The target is a STAS-like domain-containing protein from Paenibacillaceae.

Target sequence: MLIRFVELNELTTTREGGREAKRNFIPVIRAASASNPIIFDFAGVTSISSSFADEFFGKLINDMGFTDFKAVTTFRNMNPFVSNVIRNSIFHRNSELIGTT

Starting antibody Fv, with heavy (HC) and light (LC) chains each numbered sequentially: VH: QVQLVQSGAEVKKPGASVKVSCKASGYTFTDYIITWVRQAPGQGLEWMGWIYPKNGLTNYAQRLQGRVTMTTDTSTSTAYMELRSLRSDDTAVYYCARGGDSDDIDTYFAFDPWGQGTLVTVSS VL: DIQMTQSPSSLSASVGDRVTITCRASQSVFIFLNWYQQKPGKAPKLLISAADRLQSGVPSRFSGSGSGTDFTLTISSLQPDDFATYYCQQTINTPFTFGQGTKLEIK

Computed backbone of the complex, before any changes:
Amino acid sequence: MLIRFVELNELTTTREGGREAKRNFIPVIRAASASNPIIFDFAGVTSISSSFADEFFGKLINDMGFTDFKAVTTFRNMNPFVSNVIRNSIFHRNSELIGTT
Amino acid sequence: QVQLVQSGAEVKKPGASVKVSCKASGYTFTDYIITWVRQAPGQGLEWMGWIYPKNGLTNYAQRLQGRVTMTTDTSTSTAYMELRSLRSDDTAVYYCARGGDSDDIDTYFAFDPWGQGTLVTVSS
Amino acid sequence: DIQMTQSPSSLSASVGDRVTITCRASQSVFIFLNWYQQKPGKAPKLLISAADRLQSGVPSRFSGSGSGTDFTLTISSLQPDDFATYYCQQTINTPFTFGQGTKLEIK
């Protein structure tokens, strides 16, 4: 399943947009597998907000765990700023789970 | 196959500028970031910044902000790093390196291959 | 800035030894850590990315482990070709800082 983030337009700028996007795609993401992964395509996306990335990707990591998330997802066409925002949302959620001491 | 070839060594005086080139071959130049890293003699590695050739986006180390400019020429698959207002502590080998596959979030900023390095000597 | 501290700063070991080099981050970097090998007069060479992912063409005697703040690079059976300085690098936040390096000498 291909998710083209450019088609989400203004949703990529807010936390509420991330929540709505996650809700809309969660059934497809839950149906994904290692042999039939979800493709997150960022072609044409110049930026996304950290709050969007946290609400969409950060919350998915909370729900699935990083290992299971990686097993069923793939990224495409990220620019360095988009990549960094997503990496930080993943880091933030995993650091909070690990760094309780 | 994938290669980064840098311009030759340079000797500069304090206050001058230097522009080091990094010519890429064997891959689609615009699809990968180029980072610049320097190493003073006998010292460790210092990250300077990156440039994304597809659209010219840059990110510089804050301690070099205002003195460094990174550019590309996509028609020649060449990246450039210019450092201005040189000081003696800018004496170093300057490396370019290619970022990782844009399709892999884990290794996006894993740098391979590296150019051979360019020695810049700043002496009065 | 995230400080990366390597330990030891230098070591000597014999061919066949198991060698472990550590890298500690001043704050969590999750898995976003690379290891590089640098021989005198040469550019660094990427060995490991994402803490534990061995780069293509790197011998299987090299391995990485860790997550968060504490990471290790292990050489399971040291070879003469492994004489070099080793650097870790975090890539979660700019500046993408390196450790100070670990010089490995073979006896």

All structures and effects on binding described here are computed predictions, not laboratory measurements.

The first candidate is HC S102N + LC I92L. In CDR-H3, HC S102 only grazes target N77 and M78; in CDR-L3, LC I92 rests against target N88 and F91 and makes a backbone hydrogen bond to N88. With the pair introduced, predicted affinity rises, and this design becomes the incumbent. HC N102 lightly touches target F75 through M78, while LC L92 keeps F91 and leaves N88 to hydrogen-bond with LC N93. HC D103 loses its salt bridge to target R76, so the contacts offer no simple explanation.

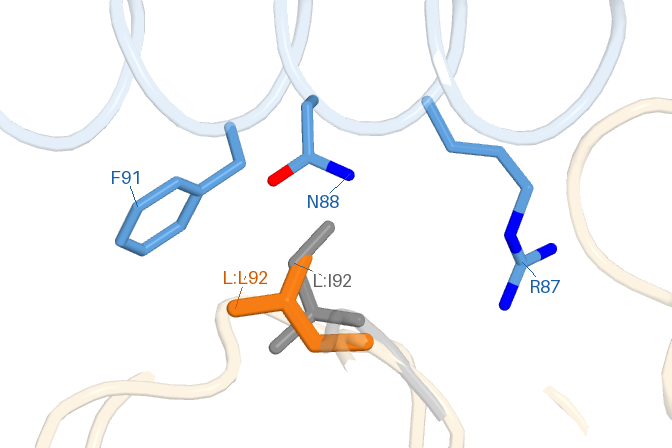
LC I92L beside target R87, N88 and F91, with the old side chain gray, the new one orange and target residues blue. Dashes in these pictures mark polar contacts in a single prediction; some don't hold up in repeat predictions, and the text doesn't count them.

Next comes HC L57I in CDR-H2, where the leucine lies against target N79 and F81. Predicted affinity seems about the same as the incumbent's, so the leucine stays. Isoleucine keeps only F81, suggesting that either aliphatic shape can cover this aromatic ring.

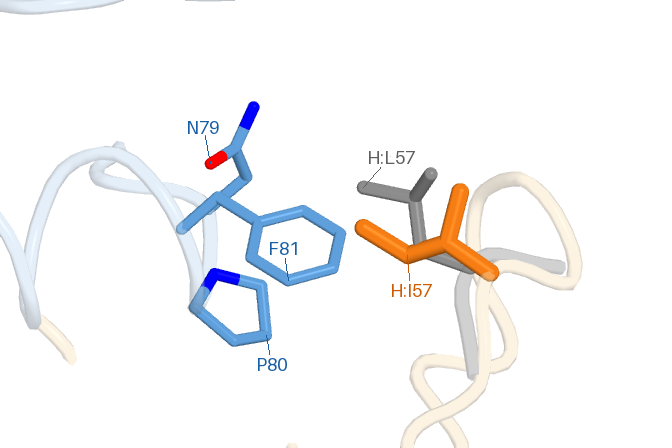
HC L57I with target N79, P80 and F81.

In HC D106E + LC V29Y, the CDR-H3 aspartate starts with a salt bridge to target K70 and a backbone hydrogen bond to R87, and the CDR-L1 valine skims target F91. The pair improves predicted binding and is carried forward. HC E106 keeps both bonds and reaches target F66, while LC Y29 remains peripheral. LC R53 also no longer sits near the like charge of target K70. Glutamate's extra length may help, though neither replacement is tested alone.

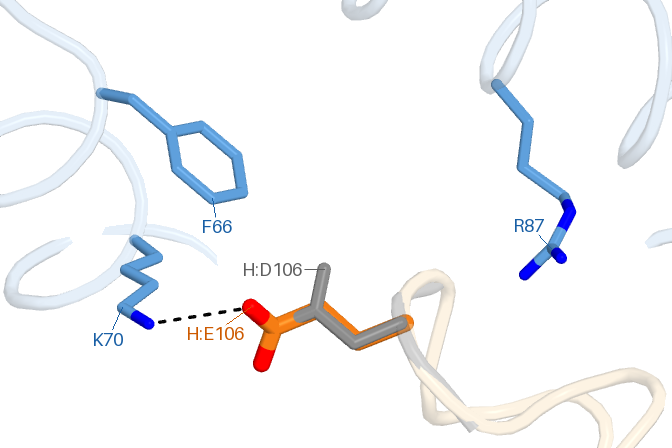
HC D106E with target F66, K70 and R87.

HC E106L + LC F96Y changes that salt-bridging glutamate and a CDR-L3 phenylalanine with no stable target contact. Once both are introduced, the modelled interaction persists essentially unaltered, and the incumbent stands. HC L106 lies against target F66 and K70 without a salt bridge, while the LC Y96 hydroxyl bonds to target N84. Either the charge is dispensable or the new contacts offset its loss.

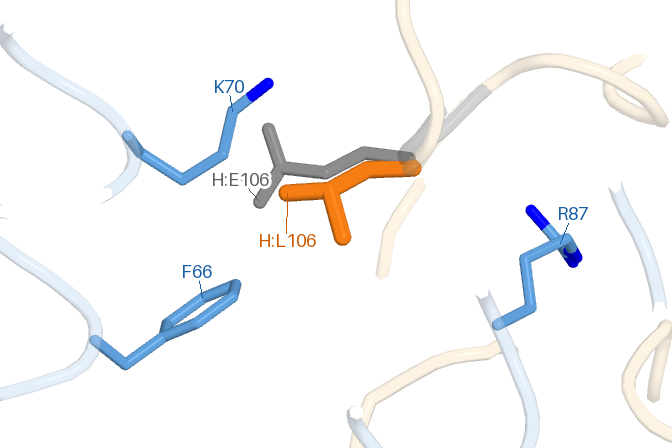
HC E106L with target F66, K70 and R87.

HC N55E replaces a CDR-H2 asparagine that has no lasting contact with the target. With it in place, the target is predicted to be engaged better, giving a new incumbent. The glutamate leans on target N79 and hydrogen-bonds to it. Its longer side chain probably brings an acceptor within reach of that loop residue.

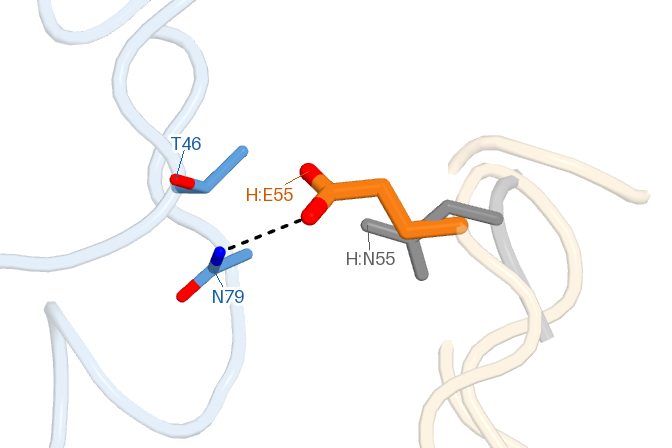
HC N55E with target T46 and N79.

HC Y108L alters a CDR-H3 tyrosine that touches target M78, P80 and S83 and hydrogen-bonds to the M78 backbone. Predicted affinity rises, and the leucine is retained. It settles against helical target residues S83, N84 and R87, while HC N102 takes over the M78 bond and meets target N79 and P80. Removing the ring apparently makes room for the asparagine, although HC I105 gives up some contact.

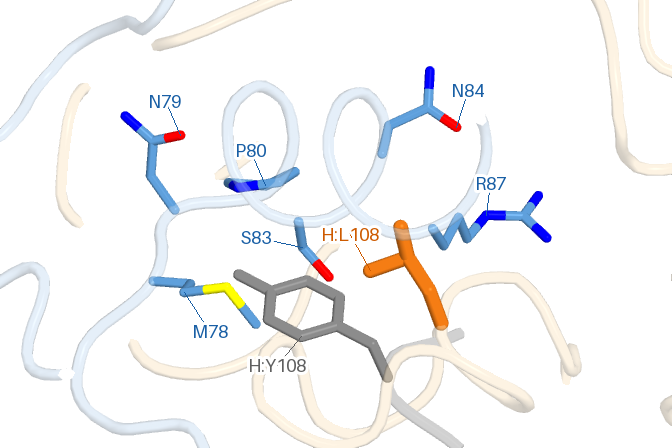
HC Y108L with target M78, P80, S83, N84 and R87.

HC I105E concerns a CDR-H3 isoleucine lying against target F75 and R87. The variant's predicted affinity appears lower than the incumbent's, and it is discarded. The glutamate keeps those neighbors and forms a salt bridge to target K70, but HC E106 loses target F66. The new ion pair probably cannot repay the cost of placing a carboxylate beside an aromatic ring.

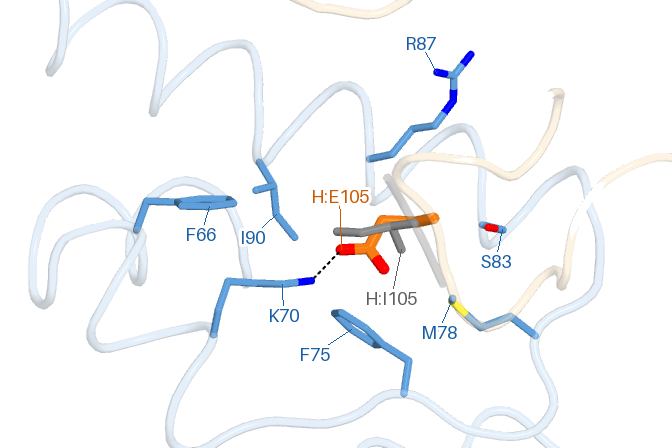
HC I105E with target F66, K70, F75 and R87.

In HC Y52T + HC D103Q, the CDR-H2 tyrosine initially covers target N79 and P80; the CDR-H3 aspartate touches target F75 and R76 and hydrogen-bonds to the N77 and M78 backbone. The pair impairs predicted binding and is dropped. HC Q103 preserves the hydrogen bonds but leaves F75. HC T52 reaches only P80, and HC W50 loses target P80 and F81. Thinner aromatic coverage may be responsible, though the lost charge could also matter.

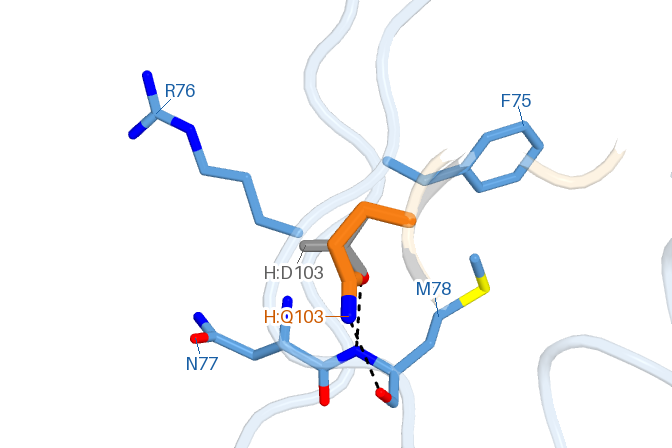
HC D103Q with target F75, R76, N77 and M78.

HC L57I + LC I31P revisits the leucine over target N79 and F81, along with a CDR-L1 isoleucine against target F91. The modelled interaction remains about as strong, so the incumbent is kept. HC I57 again holds only F81, and LC P31 makes no consistent contact. The LC I31 contact therefore seems to contribute little, perhaps because LC F32 also covers target F91.

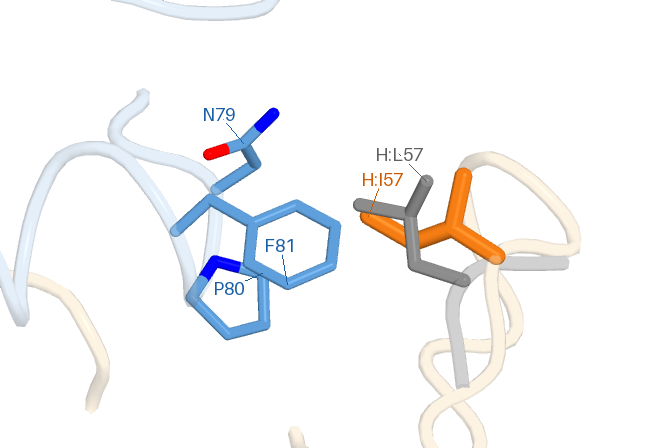
HC L57I with target N79, P80 and F81.

HC F109H exchanges a CDR-H3 ring that rests on target N84 and R87. With histidine in place, the target is predicted to be engaged less well, and phenylalanine stays. The smaller, more polar ring only brushes those residues. It likely gives a poorer surface for the arginine, a loss that new contacts elsewhere do not make up.

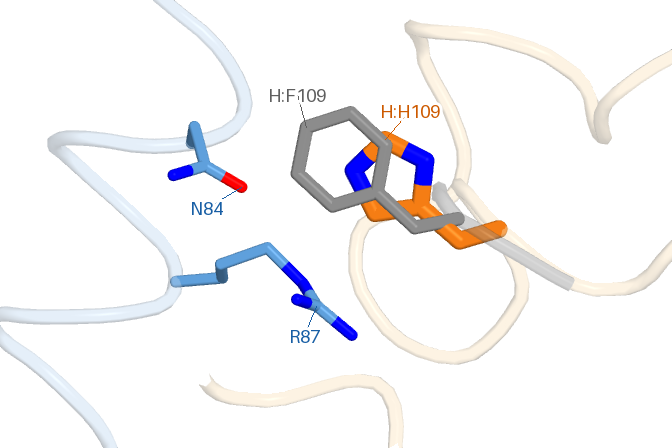
HC F109H with target N84 and R87.

HC L57E + HC F109R changes the same phenylalanine together with the leucine over target N79 and F81. Predicted affinity falls sharply, and neither replacement is kept. HC E57 retains only F81, and HC R109 grazes target P80 and N84, while HC N102 loses its hydrogen bonds to target M78 and S83. A carboxylate against F81 and a positive charge near target R87 are both plausible penalties, but the pair cannot separate them.

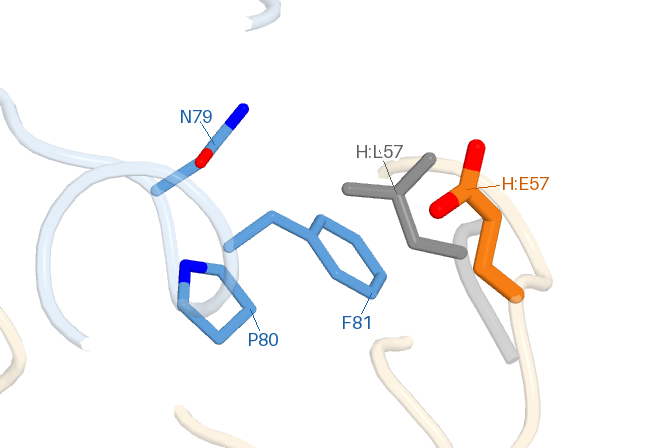
HC L57E with target N79, P80 and F81.

HC D103K + LC L92I replaces the aspartate bonded to the target's N77 and M78 backbone and a leucine now just skirting target R87 and N88. The variant's predicted affinity seems far lower, leaving the incumbent in place. LC I92 remains marginal, whereas HC K103 loses the hydrogen bonds and scarcely meets target F75 and M78. Lysine is the likelier cause, since it cannot accept hydrogen bonds and may be repelled by target R76.

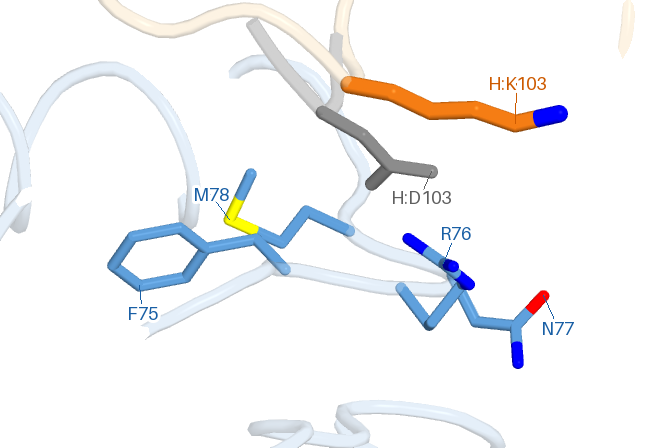
HC D103K with target F75, R76, N77 and M78.

HC N102E alters the asparagine that touches target N79 and P80, bonds to the M78 backbone and uses its own backbone to bond to target S83. The replacement impairs predicted binding and is set aside. Glutamate keeps N79 and S83 but loses M78 and P80. It is longer and lacks a side-chain hydrogen bond donor, either of which could spoil the fit.

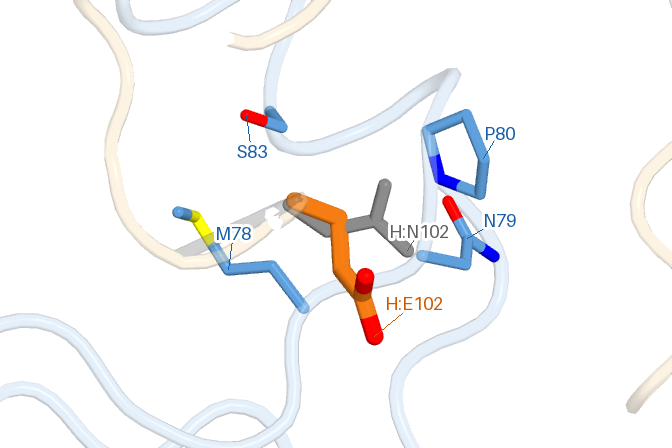
HC N102E with target M78, N79, P80 and S83.

In HC I33M + LC I31Y, the original isoleucines touch target P80 from CDR-H1 and target F91 from CDR-L1, respectively. The modelled interaction is essentially unchanged, and so is the incumbent. Each new residue keeps its predecessor's partner, suggesting that these nonpolar contacts tolerate different shapes.

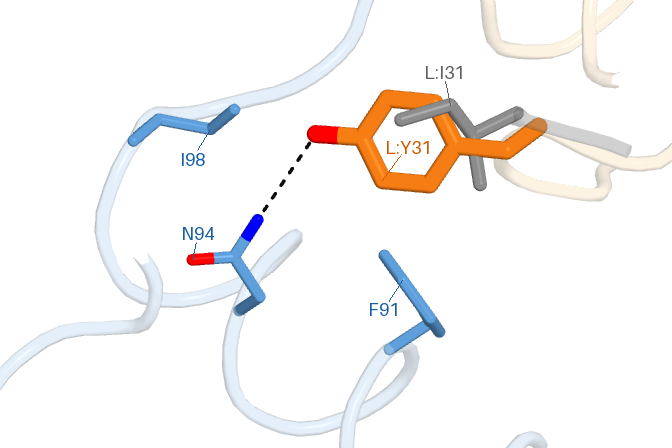
LC I31Y with target F91, N94 and I98.

HC L57F + HC L108Y replaces one leucine against target N79 and F81 and another against target S83, N84 and R87. With both in place, predicted engagement is worse, and the pair is rejected. HC F57 touches target T46 and F81, while HC E55 loses target N79. HC Y108 reclaims the target M78 backbone from the HC N102 side chain. This reverses the earlier favorable exchange and probably contributes, though the phenylalanine may share the cost.

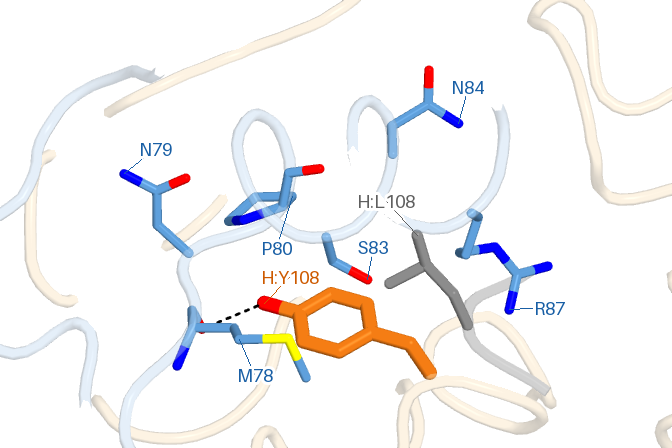
HC L108Y with target M78, P80, S83, N84 and R87.

The best design overall carries HC N55E + HC S102N + HC D106E + HC Y108L + LC V29Y + LC I92L. It is predicted to bind far better than the starting antibody, with a confidently modelled interface.

Final sequence: VH: QVQLVQSGAEVKKPGASVKVSCKASGYTFTDYIITWVRQAPGQGLEWMGWIYPKEGLTNYAQRLQGRVTMTTDTSTSTAYMELRSLRSDDTAVYYCARGGDNDDIETLFAFDPWGQGTLVTVSS VL: DIQMTQSPSSLSASVGDRVTITCRASQSYFIFLNWYQQKPGKAPKLLISAADRLQSGVPSRFSGSGSGTDFTLTISSLQPDDFATYYCQQTLNTPFTFGQGTKLEIK

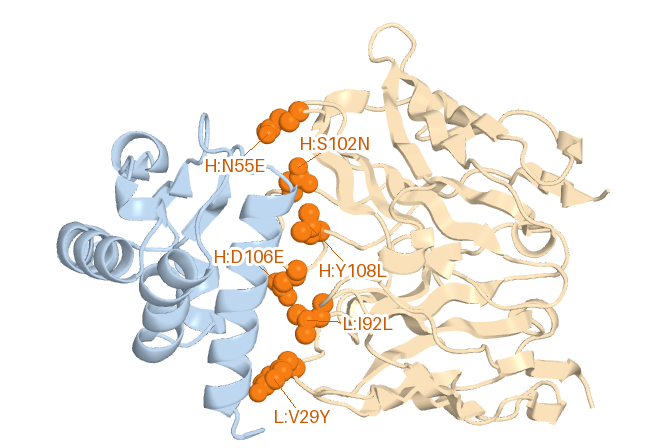
The final complex, with the target pale blue, the binder pale orange and side chains that differ from the start shown as orange spheres.

The predictions favor a binder that meets the target's N77 to N79 loop with well-placed hydrogen bonds, from HC E55, HC N102 and HC D103, and surrounds them with hydrophobic side chains. HC W50, HC Y52 and an aliphatic residue at HC 57 cover target N79 to F81, while HC I105, HC L108 and HC F109 gather around target R87. HC E106 suits target F66 and K70, although its salt bridge may be replaceable, and HC 33 and LC 31 appear permissive.

The same predictions disfavor tyrosine at HC 108, glutamate at HC 102 or HC 105, and histidine at HC 109. On the less certain evidence of paired replacements, they also argue against shrinking HC Y52, putting an acid at HC 57, or bringing positive charge toward the target's arginines from HC 103 or HC 109.